# Fitting an antibody to a glycine-rich site on a phage tail assembly protein

How can an antibody grip a surface that offers so much backbone and so few large side chains? This site, on a phage tail assembly protein from Pseudomonadota, combined hydrophobic strands and an acidic loop with a helix running into a glycine-rich tail. A binder had to cover the nonpolar patches without stranding polar groups away from water.

Target sequence, possibly a single domain: MSTVPLSKPITAHGEETAELNFREPTTEDVMQIGVPQLLIPSADGESVGVEVRTKVVGQYIARLAAIPMSSVKQLSIKDFNACTGVVMGFFNGGAE

Starting antibody Fv: VH: EVQLVESGGGLVQPGGSLRLSCAASGYTLSDYDLHWVRQAPGKGLEWIGGIWFEEGFTIFSPKFKGRFTISADTSKNTAYLQMNSLRAEDTAVYYCARGVGLVVLDYWGQGTLVTVSS VL: DIQMTQSPSSLSASVGDRVTITCRASSSIISWLLHWYQQKPGKAPKLLIYSSSFLRSGVPSRFSGSRSGTDFTLTISSLQPEDFATYYCQQFEGRPTFGQGTKVEIK

Structure prediction before any mutation:
């Protein structure tokens, strides 16, 4: 469980919400939503681009913080970026 | 338990070639990316290149492109680093490391020493 | 290429001290693309922190990571004897590169 305090409160489930609590994604979540990034190798074979799929990230915010997508859309860009960091961080966690 | 074991290091003359092996156990090699990193004596870490099995590509630092190649034999759960046209400055400990997510190197082998000397 | 400059290159500290190590990126990079490793002499590096602030399972809570702009910081809140090591940051924008390392020695 990871917590993101919001710099600007949002309305979720009819209540003012000033923080989001994220559960870890499950295999089922990943099968339904997909992965939040795409790796793009350069033509010269010397670099890899990372495209963050912000729409997919928004879906993970809604799912993992248990808020509707209409509430995700209320996030400031600063707060959305903080939530993006949590979501992307889950996908950087290693298995045993 | 996840384990990576490098082998194949040793003494080689300048201009020579050497193939290093990275044997993985405790997980399926092709489920994660695999990276080679080296460390010259008394120096820092230097990334060489990596293979992304799921995405199907290999990337090298420009310094090594053309001289080094990465391959794998999934039936043996083993990755390889082929090093050609070796130079004295290639003398280093060579590590393989498992990559997760966006190149988080969560498990490393113990390293194998390559010495390039006349 | 993004250059990662670690500071300091070495430091001496006593057990119990708060230690701060900084990696500065040559241009803005995204926080989840920066990771921290610990290396003891004669050993392979170990992952400590991924995505600038996430502790790897089993890493003591005295370790933390943060970002301010292009500066990424590793903090050891109360240095322990087992923490004397060299620390590296690693980024992944374009291709992985490591900082040059910070050696933490006993005073």

Antibody residues carry H: for the heavy chain or L: for the light chain, and target residues have no prefix. Numbering runs sequentially along each chain, not by an antibody scheme. All structures and binding changes were computational predictions, not experimental observations. Each mutant was made from the best design so far, and substitutions were carried forward only where stated.

## 1. H:Ile59 to Pro, H:Val104 to Ile, L:Phe92 to Tyr

H:Ile59 lay against Pro41 and the stretch from Gly45 to Val48, H:Val104 against Asn92, and L:Phe92 against Val48. The mutant was predicted to destabilize the complex severely. No reliable binding arrangement emerged. Proline may have distorted the CDR-H2 backbone, but its effect was not isolated.

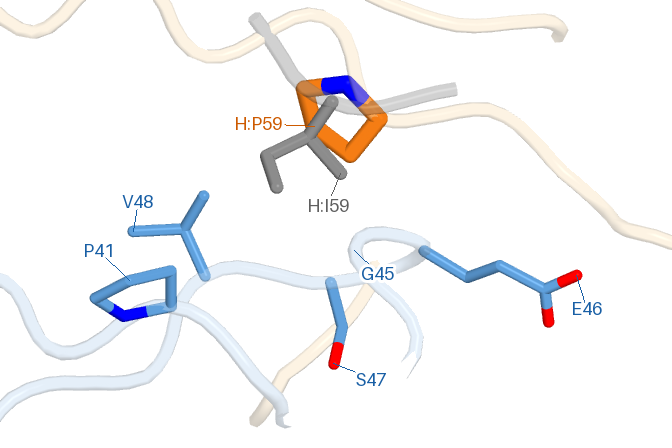
H:Ile59 to Pro beside Pro41 and Gly45 through Val48, with the old side chain gray, the new one orange and target residues blue. Throughout, dashed lines are the polar contacts of just the one model drawn; the text goes by what most predictions agree on, which may be fewer bonds.

## 2. H:Leu102 to Thr, H:Val104 to Thr, L:Gly94 to Gln

In CDR-H3, H:Leu102 touched Gln37 and Val50 and hydrogen-bonded through its backbone to Asn92, which H:Val104 also touched. L:Gly94 paired backbones with Val48. Together these substitutions were predicted to stabilize the complex, and they were kept.

H:Thr102 gave up Gln37 but added a hydrogen bond to Asn92, whose backbone now bonded to H:Thr104. H:Val100 also reached Asn92, while L:Gln94 preserved the backbone pairing. Small hydroxyl side chains probably suited this polar spot better than hydrocarbon did.

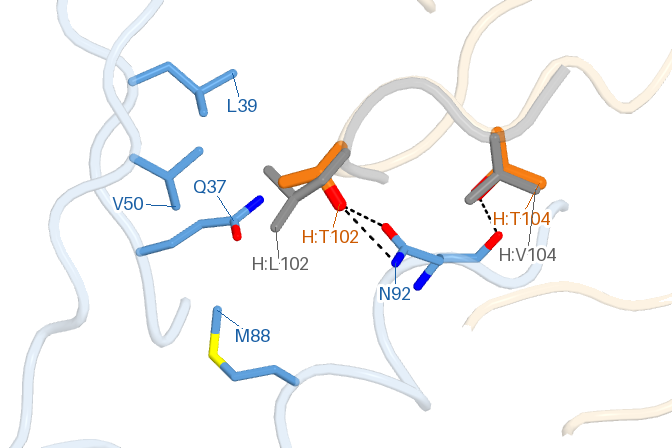
H:Leu102 to Thr and H:Val104 to Thr, with Gln37, Val50 and Asn92.

## 3. H:Thr58 to Lys, L:Glu93 to Leu

H:Thr58 only grazed Gly45, as L:Glu93 did Val48. The pair was predicted to stabilize the complex and was carried forward. Neither new side chain made substantial contact, although L:Arg95 gained a hydrogen bond to Ser47. A more positive binder may have better complemented the acidic Asp44 and Glu46.

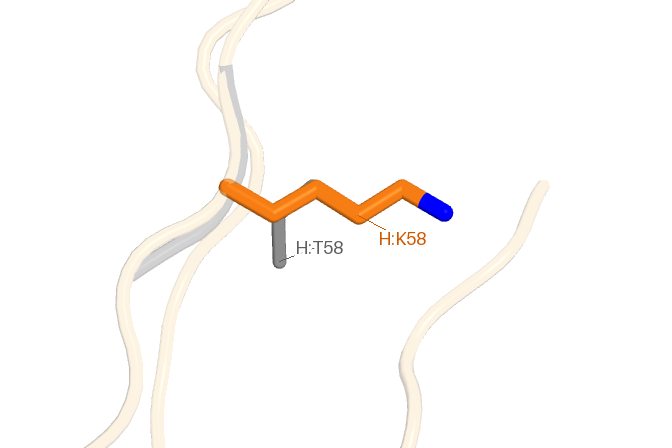
H:Thr58 to Lys, with no target residue near enough to draw.

## 4. H:Glu55 to Phe, H:Thr102 to Tyr, L:Gln94 to Asn

H:Glu55 brushed Leu39, H:Thr102 engaged Val50 and Asn92, and L:Gln94 bonded to the Val48 backbone. The prediction was a strongly destabilized complex.

H:Phe55 packed against Leu39, L:Asn94 kept the backbone bond, and H:Tyr102 reached Gln37, Leu39 and Met88. However, the threonine's side-chain bond to Asn92 disappeared, and L:Phe92 lost Val50. The added contacts apparently could not compensate.

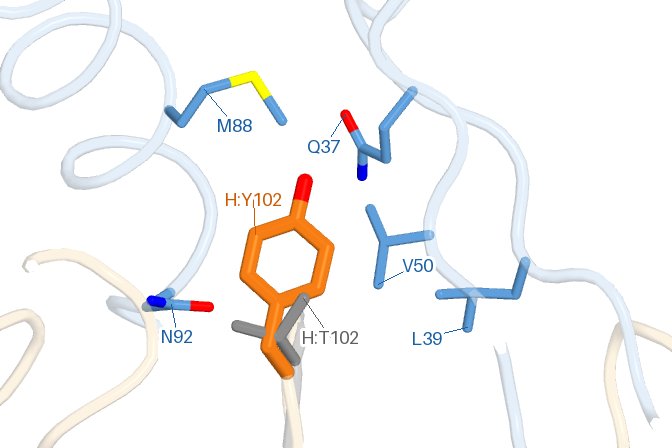
H:Thr102 to Tyr among Gln37, Leu39, Val50, Met88 and Asn92.

## 5. L:Ile30 to Gly

L:Ile30, in CDR-L1, had no persistent contact with the target. Removing its side chain was predicted to stabilize the complex, giving a new best design so far. Glycine made no steady contact either, but H:Tyr32 gained a bond to the Ala95 backbone and H:Val100 met Gly93. Local contacts did not explain the gain; a freer loop may have let the antibody settle differently.

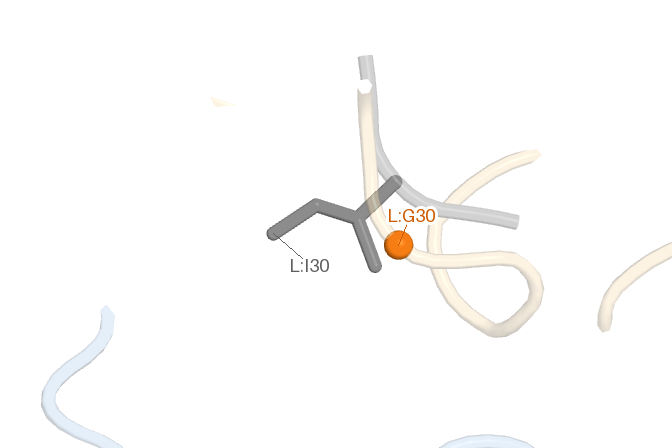
L:Ile30 to Gly, with no target residue within drawing range.

## 6. H:Tyr32 to Ser, H:Tyr107 to Ala, L:Tyr50 to Arg

H:Tyr32 held the Ala95 backbone, H:Tyr107 skimmed Ala95 and Glu96, and framework residue L:Tyr50 covered Asn92 and Gly93. This combination was predicted to destabilize the complex greatly.

Both shortened residues lost touch with the tail. L:Arg50 kept the packing and bonded to the Gly89 backbone, but L:Ser51 lost its own hold on Gly89. The aromatic rings may have been supporting the helix end and tail.

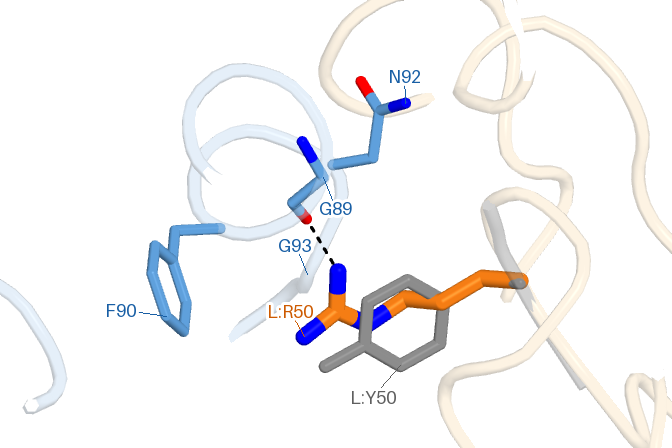
L:Tyr50 to Arg near Gly89, Phe90, Asn92 and Gly93.

## 7. H:Phe57 to Tyr, H:Ile59 to Tyr

In CDR-H2, H:Phe57 rested on Leu39, Pro41 and Val48, while H:Ile59 spanned Pro41 and the acidic loop. The tyrosines were predicted to destabilize the complex. H:Tyr57 bonded to Ser42 and Ser47 but left Leu39, and H:Tyr59 lost Pro41 and Gly45. Both CDR-H3 threonines also lost packing, suggesting that the added bulk shifted the target.

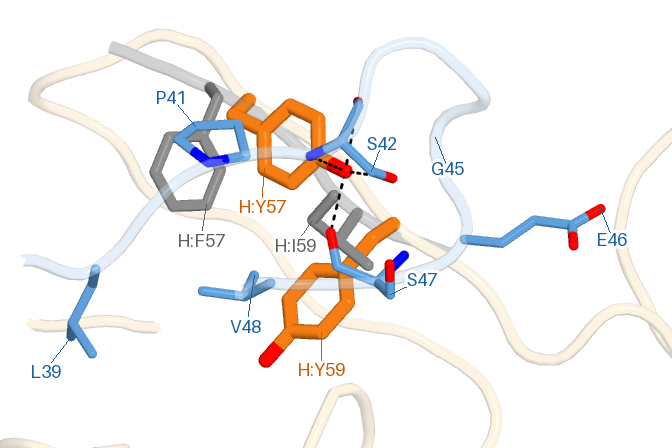
H:Phe57 to Tyr and H:Ile59 to Tyr, with Leu39, Pro41, Ser42 and Gly45 through Val48.

## 8. H:Glu54 to Gln, H:Thr104 to Leu, L:Gln94 to Gly

H:Glu54 had no steady partner, H:Thr104 bonded to the Asn92 backbone, and L:Gln94 paired with Val48. A large destabilization was predicted. H:Gln54 stayed free and L:Gly94 kept the pairing, but H:Leu104 could only pack against Asn92. The bonds from H:Tyr32 and H:Arg98 to Ala95 also vanished. Leucine was the likeliest cause, though not tested alone.

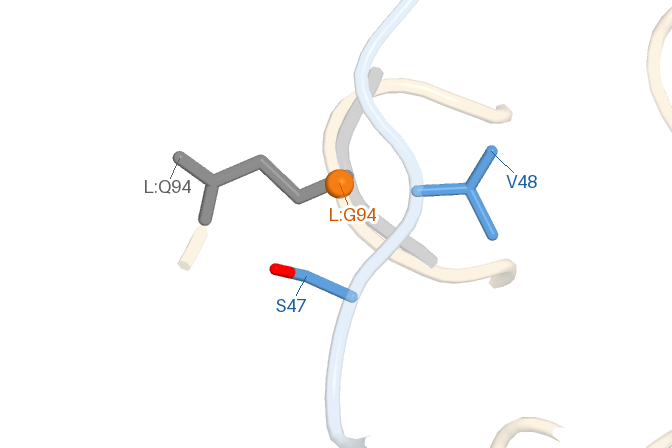
L:Gln94 to Gly beside Ser47 and Val48.

## 9. L:Ser51 to Trp

L:Ser51, in CDR-L2, sat against Gly89, hydrogen-bonding to its backbone and to Asn92. Tryptophan was predicted to destabilize the complex drastically. The antibody could no longer be placed with confidence, plausibly because an indole ring had no room so close to the helix.

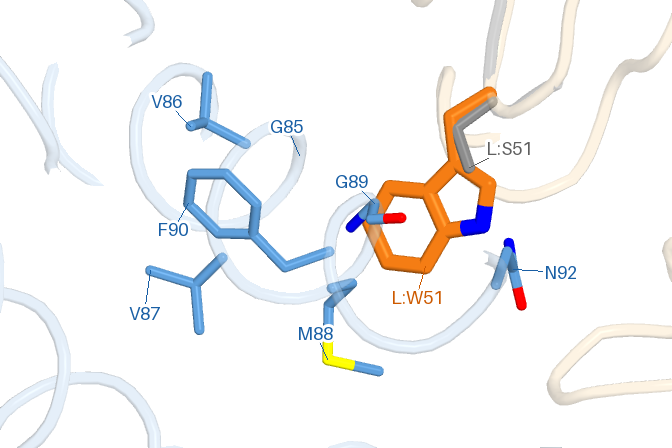
L:Ser51 to Trp overlaid on the earlier design's pose, with Gly85 through Phe90 and Asn92.

## 10. H:Thr104 to Gln

H:Thr104 both touched Asn92 and bonded to its backbone. This single substitution was predicted to destabilize the complex sharply. Glutamine reproduced those interactions, yet H:Val100 lost Asn92, and H:Tyr32 and H:Arg98 released Ala95. Hydrogen bonding alone seemed insufficient: the longer side chain probably displaced the tail.

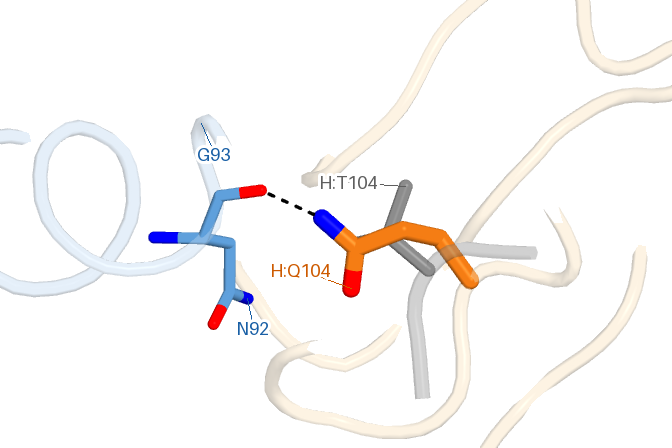
H:Thr104 to Gln next to Asn92 and Gly93.

## 11. L:Ser51 to His, L:Ser57 to Asn

L:Ser51 bridged Gly89 and Asn92, whereas L:Ser57 hardly reached Glu96. The complex was predicted to be much less stable. L:Asn57 remained peripheral. L:His51 packed against the helix and bonded to the Asn92 backbone, but the Gly89 bond and the heavy chain's Ala95 bonds were gone, consistent with crowding by the ring.

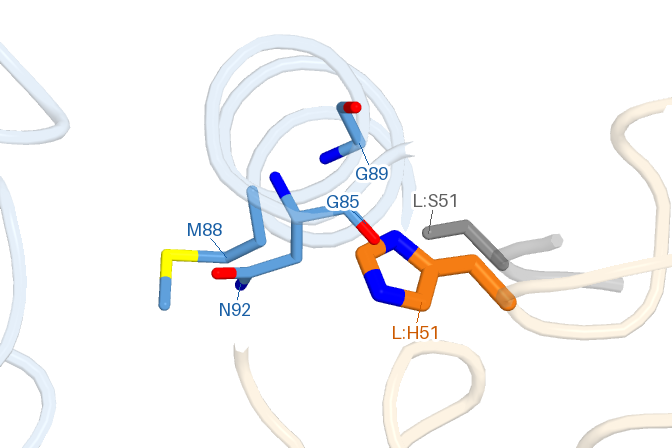
L:Ser51 to His facing Gly85, Met88, Gly89 and Asn92.

## 12. H:Ile59 to Thr

H:Ile59 contacted Pro41 and Gly45 through Val48. Threonine was predicted to leave stability essentially unchanged, and isoleucine stayed. Only the Pro41 contact was lost, so a compact, beta-branched shape may have mattered more here than hydrophobicity.

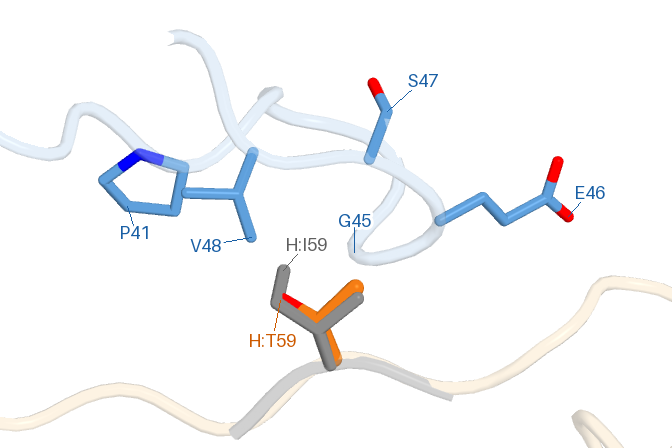
H:Ile59 to Thr alongside Pro41 and Gly45 through Val48.

## 13. H:Glu55 to Thr, H:Val100 to Tyr, L:Tyr50 to Leu

H:Glu55 grazed Leu39, H:Val100 lined Asn92 through Gly94, and L:Tyr50 met Asn92 and Gly93. These changes were predicted to destabilize the complex heavily. H:Thr55 had no lasting contact, L:Leu50 kept its predecessor's partners, and H:Tyr100 missed Gly94. The Ala95 bonds broke too, perhaps because the tail could not lie across the bulkier H:Tyr100.

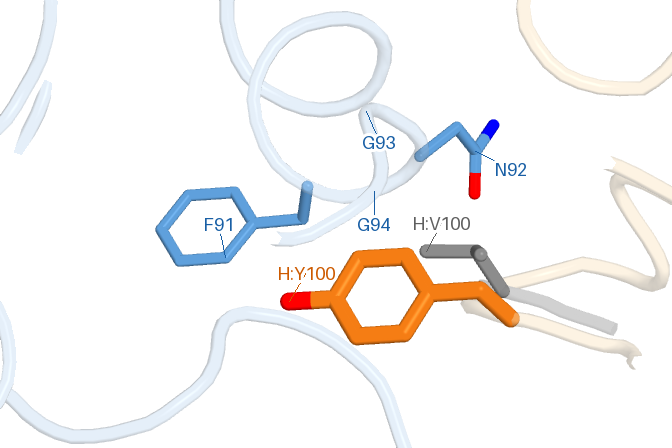
H:Val100 to Tyr with Phe91 through Gly94.

## 14. L:Ser51 to Asn

The serine being replaced bonded to Asn92 and the Gly89 backbone. Asparagine was predicted to destabilize the complex strongly. It still bonded to Asn92 but switched from Gly89 to the Met88 backbone, while L:Trp32 lost its bond to Asn92 and H:Tyr32 its bond to Ala95. Even modest extra size appeared to upset the network.

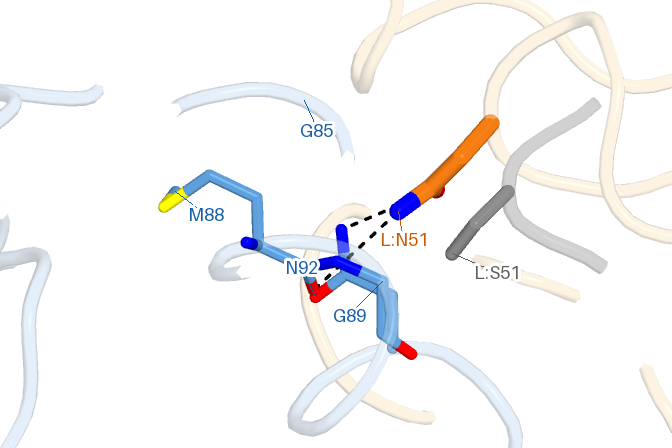
L:Ser51 to Asn beside Gly85, Met88, Gly89 and Asn92.

## 15. H:Thr104 to Arg, L:Tyr50 to Glu

Both original residues contacted Asn92, and L:Tyr50 also covered Gly93. Prediction gave a greatly destabilized complex. H:Arg104 kept the backbone bond and formed a salt bridge with Glu96, but L:Glu50 merely brushed that like-charged residue. Lost packing, along with lost bonds to Gly89 and Ala95, probably outweighed the new ion pair.

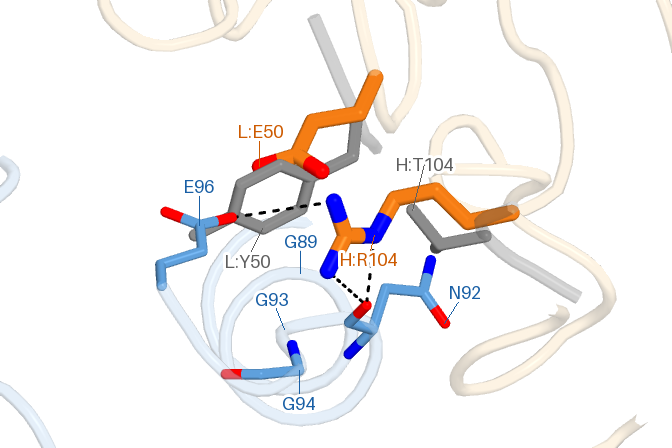
H:Thr104 to Arg and L:Tyr50 to Glu, with Gly89, Asn92, Gly93 and Glu96.

## 16. H:Arg98 to Phe, L:Trp32 to His

H:Arg98 bonded to the Ala95 backbone, and L:Trp32 spread over Val52, Thr84, Gly85 and Met88. Replacing them was predicted to destabilize the complex severely. H:Phe98 found no steady partner, while L:His32 retained only Met88 and the backbone bond to Asn92. Either the missing donor or the smaller ring could have been responsible.

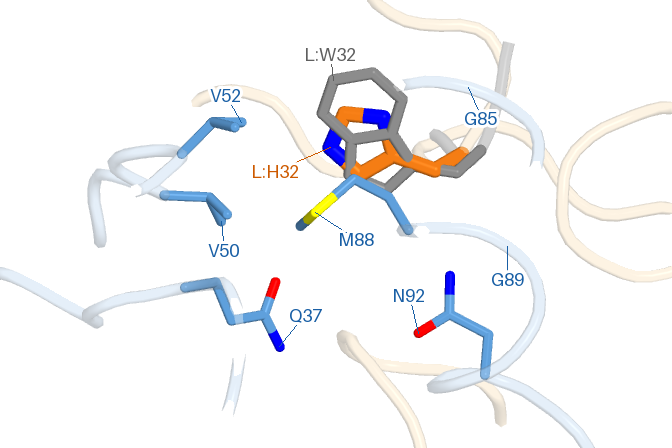
L:Trp32 to His near Val52, Gly85, Met88 and Asn92.

## 17. H:Gly101 to Asp, L:Ser51 to Asp

H:Gly101 lightly touched Gln37, Leu39, Phe91 and Asn92, while L:Ser51 held Gly89 and Asn92. The aspartates were predicted to destabilize the complex by a wide margin. H:Asp101 packed against Phe91 and Asn92 and bonded to the Gly93 backbone, but L:Asp51 lost Gly89, and the Ala95 bonds disappeared. Partly burying carboxylates near an acidic tail was probably costly.

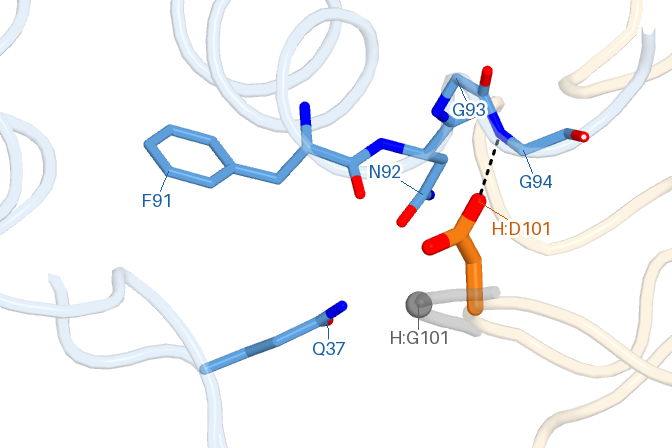
H:Gly101 to Asp with Gln37 and Phe91 through Gly94.

## The final design and what this target wants

Mutant 5 was the best overall, with a complex predicted to be far more stable than the starting one. It carried H:Thr58 to Lys, H:Leu102 to Thr, H:Val104 to Thr, L:Ile30 to Gly, L:Glu93 to Leu and L:Gly94 to Gln.

Final sequence: VH: EVQLVESGGGLVQPGGSLRLSCAASGYTLSDYDLHWVRQAPGKGLEWIGGIWFEEGFKIFSPKFKGRFTISADTSKNTAYLQMNSLRAEDTAVYYCARGVGTVTLDYWGQGTLVTVSS VL: DIQMTQSPSSLSASVGDRVTITCRASSSIGSWLLHWYQQKPGKAPKLLIYSSSFLRSGVPSRFSGSRSGTDFTLTISSLQPEDFATYYCQQFLQRPTFGQGTKVEIK

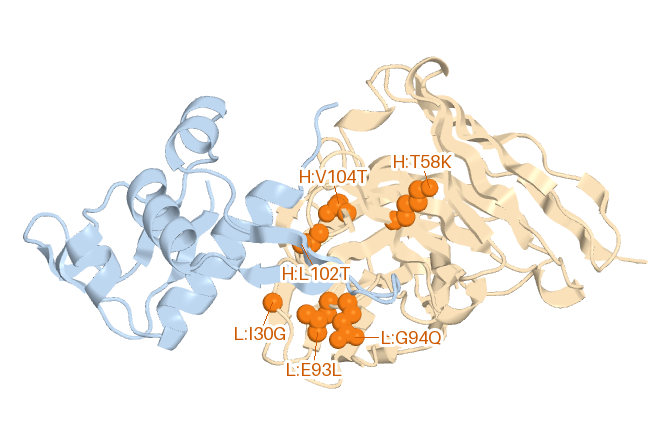
The final complex, with the target pale blue, the binder pale orange and side chains that differ from the start as orange spheres.

The predictions favored small hydroxyl side chains around Asn92: H:Thr102, H:Thr104 and L:Ser51. Single substitutions supported the last two most directly, since even the polar replacements glutamine and asparagine fared badly. Along the tail, the favored arrangement had H:Val100 and L:Tyr50 against Gly93, with H:Tyr32 and H:Arg98 bonding to the Ala95 backbone.

The nonpolar patches were best served by aromatics, with L:Trp32 and L:Phe54 on the helix and H:Trp52, H:Phe57 and L:Phe92 around Val48. The acidic loop was held by the basic H:Lys65 and L:Arg95 and a compact branched residue at H:59, while H:Phe60 and L:Gln94 paired backbones with Gly45 and Val48.

Modelled binding also improved through positions with little direct contact, as with glycine at L:30. The predictions argued against enlarging the residues around Asn92, adding acids near the tail, or gaining new contacts at the expense of the backbone bonds to Gly89 and Ala95.